Biochemist: The target is a DNA-binding transcriptional MerR regulator from Actinomycetes.

Target sequence: MRIGELARLAQLSPKAIRRYEALGLVAPERHSNGFREYDEHTVRLVREIRSLNRLGIPVEETRPFLDCLATGGEHVDDCPASLAEYQRTIDALTAEIDALTARRDALTDRLREAAHRHSSTRTLPWPTAVSALRPSSGGDGTTRPTERTPHKPTESKESR

Starting minibinder sequence: NLSGLTPEQLRNDPRFRAAVRRFRRRLRAGEEGSIAAIVDAFEDALDELVEEDGVEAYEEAERVIAEAQ

Structural biologist: All the structures and binding effects we discuss are predicted by computation, not measured at the bench.

Biochemist: What does the binder substitution E43R do to the interaction?

Structural biologist: It is predicted to loosen it greatly. E43, on the binder's third helix, forms salt bridges with target R18 and R36, and the variant has no reliable bound arrangement. Placing another positive charge beside those arginines probably causes repulsion.

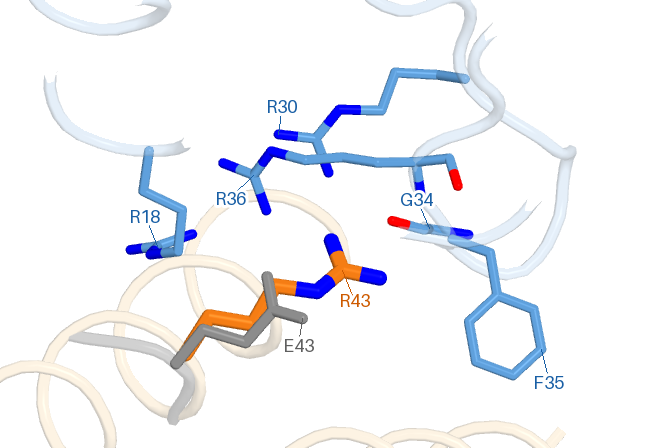
E43R laid onto the starting design's pose, with the old side chain gray, the new one orange, and target residues including R18 and R36 blue. Throughout, dashed lines are the polar contacts of just the one model drawn; some don't hold up in repeat predictions, and the text doesn't count them.

Biochemist: What's Y58E likely to do to binding?

Structural biologist: Likely diminish it sharply. Y58, on the binder's fourth helix, rests against target P14; with glutamate, the binder cannot be placed with confidence. Aromatic rings stack well on proline, and a charged side chain is presumably a poor replacement.

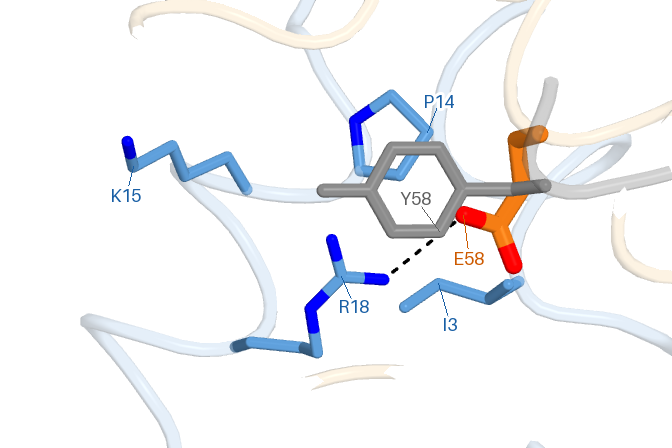
Y58E with target I3, P14, K15 and R18.

Biochemist: True or false: relative to the baseline, our best design so far, V55K would favor binding.

Structural biologist: False; it is expected to disfavor binding. V55, on the binder's fourth helix, sits against target G4 and P14. The variant's position is uncertain, but lysine may bring an unwelcome charge to a largely nonpolar spot near target R8.

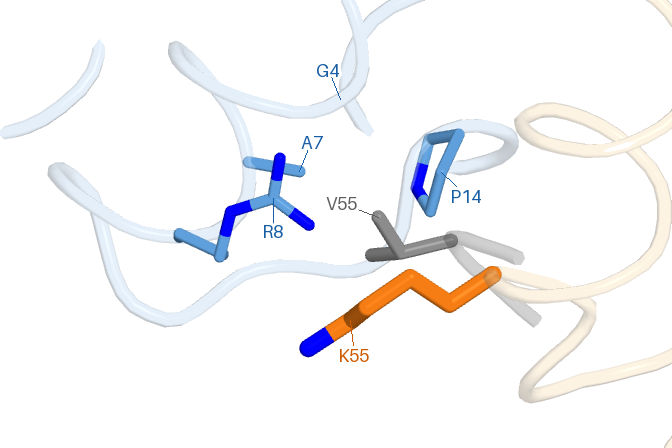
V55K with target G4, A7, R8 and P14.

Biochemist: What's the binding verdict on E59W?

Structural biologist: Unfavorable: much weaker predicted binding. E59, also on the binder's fourth helix, pairs with the positive charge of target R8. Tryptophan cannot form that salt bridge and adds considerable bulk. Either could matter, and no dependable complex emerges to distinguish them.

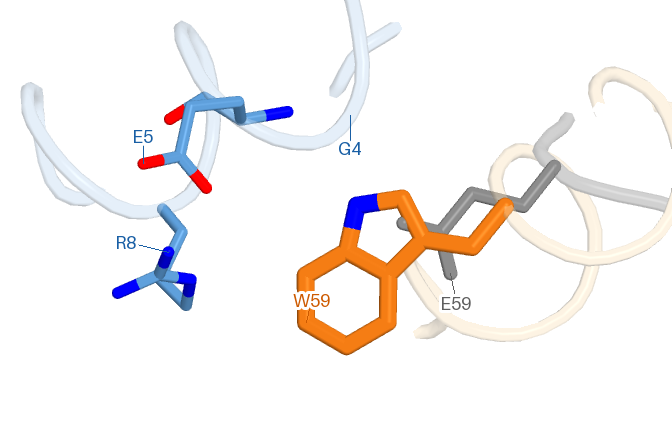
E59W with target G4, E5 and R8.

Biochemist: Does Y58V strengthen or weaken the complex?

Structural biologist: It weakens the modelled complex and leaves the binding geometry unresolved. Valine is hydrophobic, but its short, branched side chain probably cannot cover target P14 as the binder's tyrosine ring does.

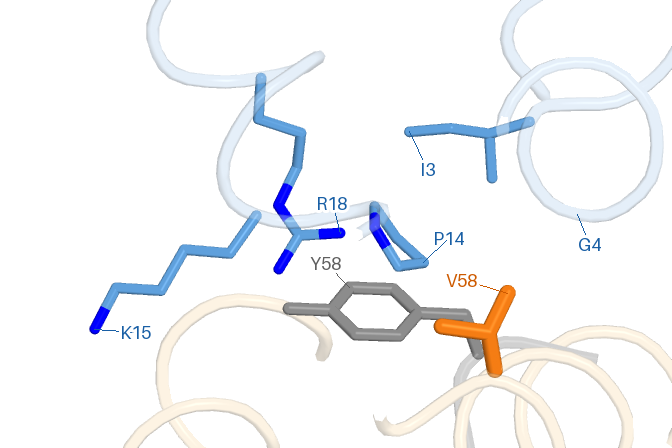
Y58V with target I3, G4, P14, K15 and R18.

Biochemist: Would V39E together with D47E count as affinity maturation?

Structural biologist: No, the pair erodes predicted affinity. On the binder's third helix, V39 lies against target G34, while D47 hydrogen-bonds to the backbone at target K15 and forms a salt bridge with R18. The variant has no trustworthy placement. Burying a charge against glycine could hurt, as could lengthening a well-placed aspartate, but their effects cannot be separated.

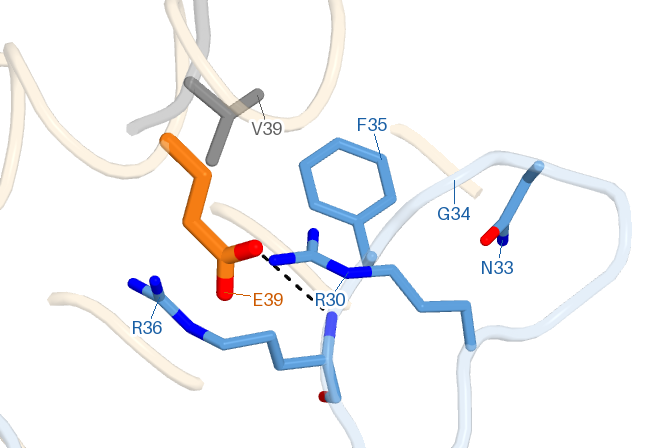
V39E with target R30, N33, G34, F35 and R36.

Biochemist: Tell me what D40N plus D53R does to the interaction.

Structural biologist: It loosens the predicted interaction severely. D40, on the binder's third helix, forms salt bridges with target R30 and R36, while binder loop residue D53 only grazes target S13. The new contacts are uncertain. Removing acids and adding an arginine plausibly suits this positive surface poorly, though neither substitution can be blamed alone.

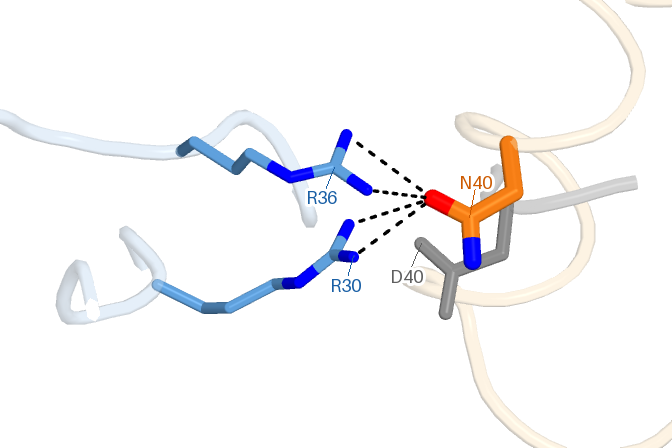
D40N with target R30 and R36.

Biochemist: How is D47W likely to affect binding?

Structural biologist: It likely diminishes it. Binder D47 nestles against target K15 and R18, combining a backbone hydrogen bond with a salt bridge. Tryptophan yields no convincing bound structure, and I suspect its large neutral ring can take over neither polar role.

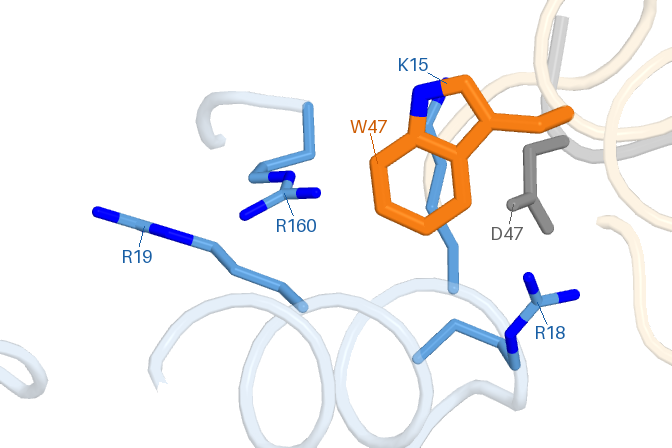
D47W with target residues including K15, R18 and R19.

Biochemist: True or false: A36I with E52D would favor binding over the baseline.

Structural biologist: True, according to the prediction, so both carry forward into a new baseline. On the binder's third helix, A36 hardly reaches target R30, whereas I36 lies against it. In the binder's loop, D52 keeps the backbone hydrogen bond that E52 makes with target S13. Binder E43 stops packing against target R18. Isoleucine covering the arginine's hydrocarbon stem may explain the gain, but the shorter loop acid could contribute too.

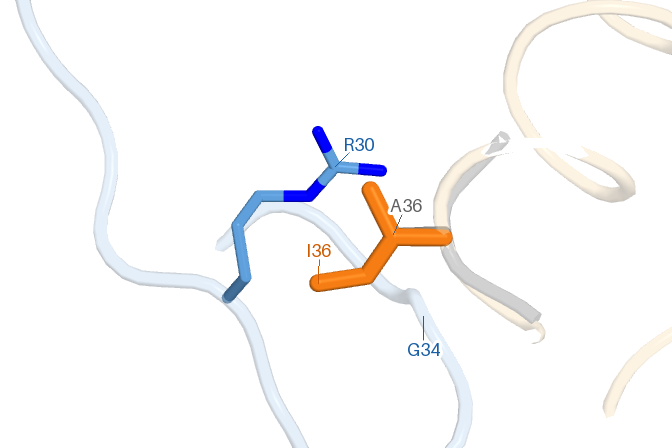
A36I with target R30 and G34.

Biochemist: What's the verdict on D40Y combined with E62Y?

Structural biologist: Unfavorable: far weaker computed binding. In the baseline, binder D40 pairs with target R30 and R36, and E62, on the binder's fourth helix, leans on target R2 and F35. The variant cannot be positioned reliably. Swapping acids for bulky neutral rings near arginines may cost both attraction and fit, with each substitution's share unknown.

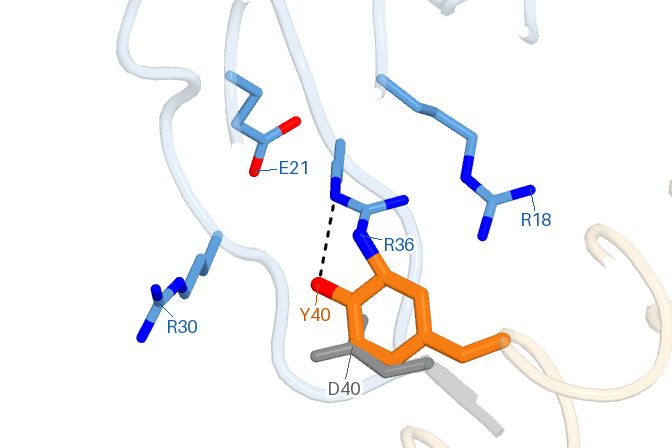
D40Y with target R18, E21, R30 and R36.

Biochemist: Does D47T make the complex stronger or weaker?

Structural biologist: Weaker, in the prediction. Threonine preserves the backbone hydrogen bond with target K15 and rests against that residue, but gives up aspartate's packing and salt bridge with target R18. Binder V55 also loses contact with target G4. This suggests that the hydrogen bond alone is not enough at binder position 47, and that the charge matters.

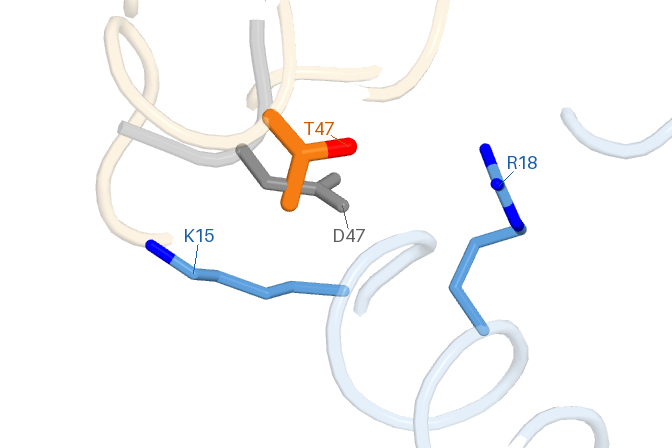
D47T with target K15 and R18.

Biochemist: Would I35V be an affinity-maturing substitution?

Structural biologist: No, predicted affinity stays about flat, and the baseline keeps I35. At this position on the binder's third helix, either side chain touches target N33, so isoleucine's extra carbon seems to add little.

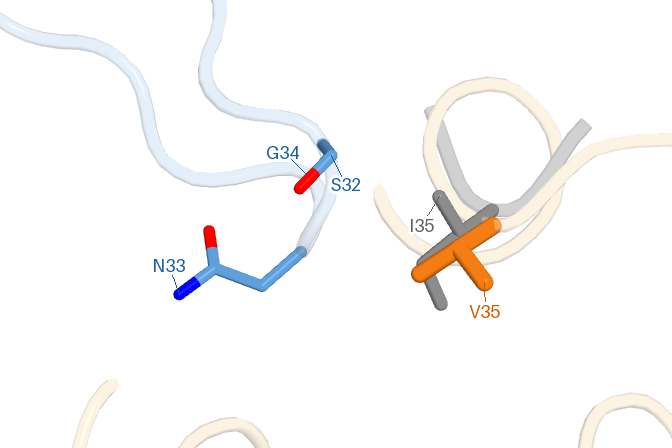
I35V with target S32, N33 and G34.

Biochemist: What does D40Q do to the interaction?

Structural biologist: It is expected to loosen it. Aspartate's salt bridges with target R30 and R36 disappear, and glutamine merely brushes target R18 and R30. Binder E43 picks up a salt bridge with target R30, while binder V55 and E59 lose their packing against target G4. A neutral amide apparently cannot stand in for the acid, even with that partial compensation.

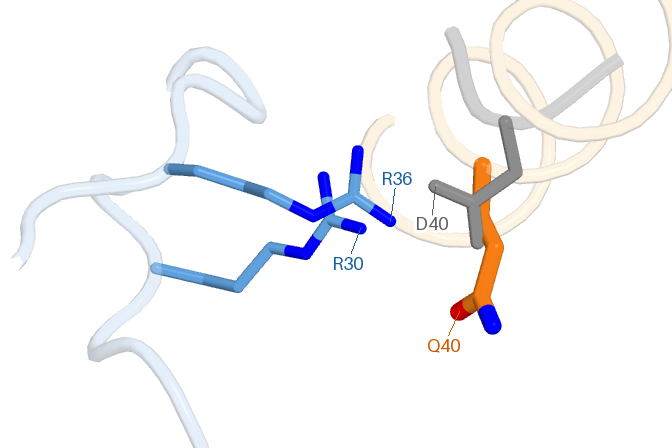
D40Q with target R30 and R36.

Biochemist: What are Y58V and Q69N together likely to do?

Structural biologist: Likely diminish binding greatly. In the baseline, binder Y58 covers target P14, and Q69, at the binder's tail, meets target N33. Both side chains get shorter, and no clear binding mode emerges. Y58V alone is unfavorable in the starting design, but the baseline has since changed, so the larger drop cannot simply be assigned to Q69N.

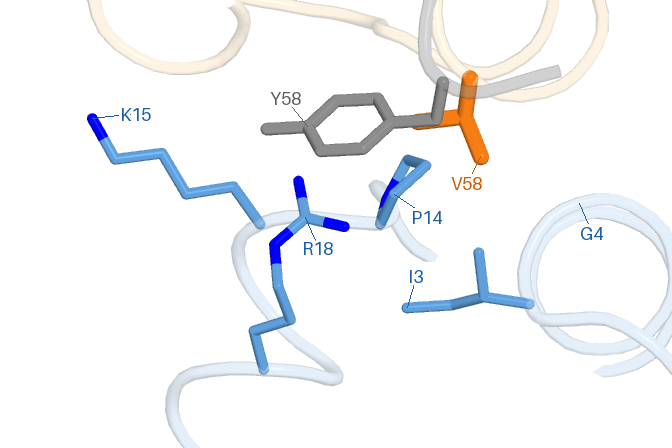
Y58V with target I3, G4, P14, K15 and R18.

Biochemist: True or false: V55I would favor binding relative to the baseline.

Structural biologist: True; predicted binding improves, and V55I joins the baseline. Isoleucine keeps valine's contacts with target G4 and P14 and extends to A7 and R8. Binder E43 also settles back against target R18. The added carbon probably fills this patch more completely, without the charge that lysine brings.

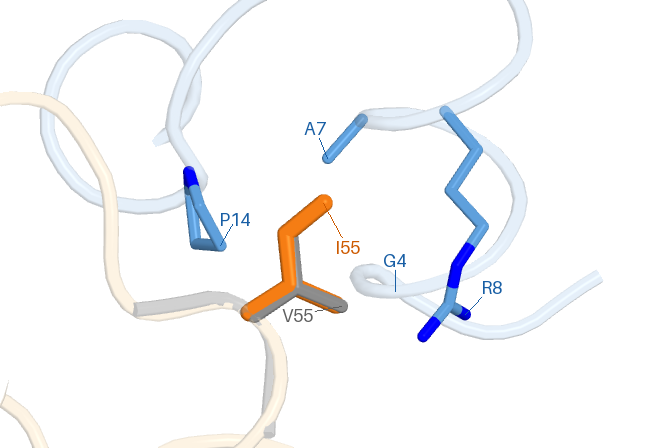
V55I with target G4, A7, R8 and P14.

Biochemist: What's the binding verdict on Y58V alone in this baseline?

Structural biologist: Unfavorable: weaker modelled binding. Valine still touches target P14, as tyrosine does, but binder E43 no longer packs against target R18. Simply reaching the proline seems insufficient; the broad ring may offer more surface and support neighboring contacts.

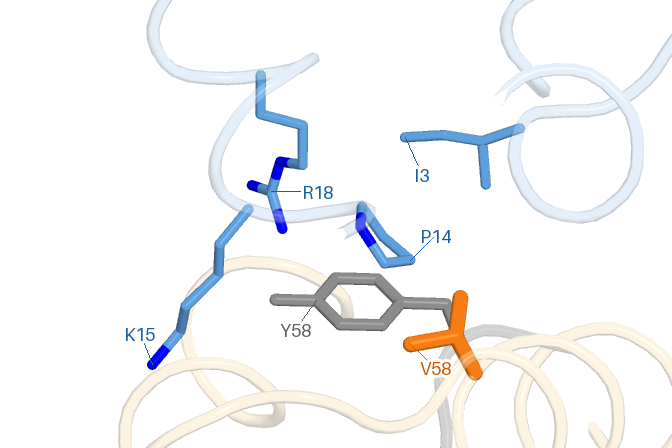
Y58V with target I3, P14, K15 and R18.

Biochemist: Does E43L with A66E strengthen or weaken the complex?

Structural biologist: It strengthens the predicted complex, and both substitutions are kept. Binder L43 lies against target R18 without glutamate's salt bridges to R18 and R36, and binder Y58 now reaches R18 too. On the binder's fourth helix, E66 contacts target F35, as alanine does. Better packing around the arginine may offset the lost charge pairing, or the new acid may help near a positive surface. Neither substitution appears alone, so the credit remains open.

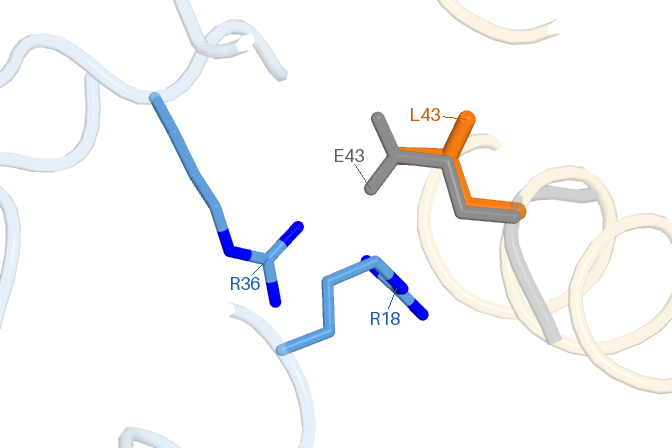
E43L with target R18 and R36.

Biochemist: Which design comes out best overall?

Structural biologist: The one carrying A36I, E43L, E52D, V55I and A66E, which is predicted to bind far better than the starting design.

Its sequence: NLSGLTPEQLRNDPRFRAAVRRFRRRLRAGEEGSIIAIVDAFLDALDELVEDDGIEAYEEAERVIEEAQ

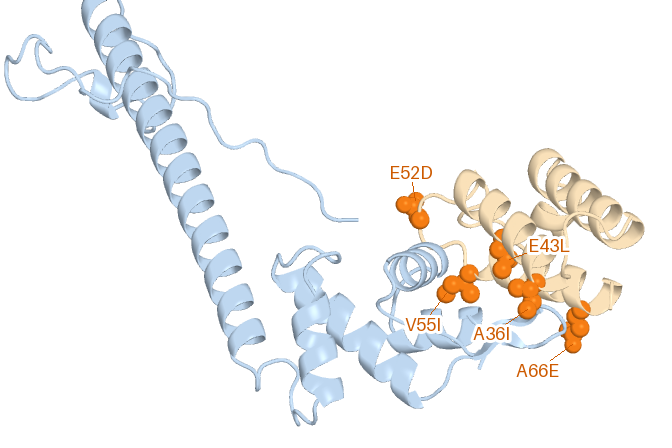
The whole final complex, with the target pale blue, the binder pale orange and the side chains that differ from the start as orange spheres.

Biochemist: What does this target want from a binder?

Structural biologist: The predictions favor well-placed acids alongside close nonpolar packing, mainly from the binder's third and fourth helices. They support aspartate at binder position 40 for target R30 and R36, aspartate at 47 for target R18 and the K15 backbone, and glutamate at 59 for target R8. Binder D44 also pairs with target R18, though it is never varied.

For packing, they favor isoleucine at binder position 55, against target G4, A7, R8 and P14, and tyrosine at 58, against target P14 and R18. Binder I36 and L43 suggest that arginines also welcome hydrophobic neighbors, although each arrives with a second substitution. Binder V39 covers target G34, binder E62, I65 and E66 gather around target F35, and binder position 35 accepts isoleucine or valine.

The predictions argue against positive charges at binder positions 43 and 55, removing the acids at 40 and 47, putting tryptophan at 59, and trading the ring at 58 for a small or acidic side chain.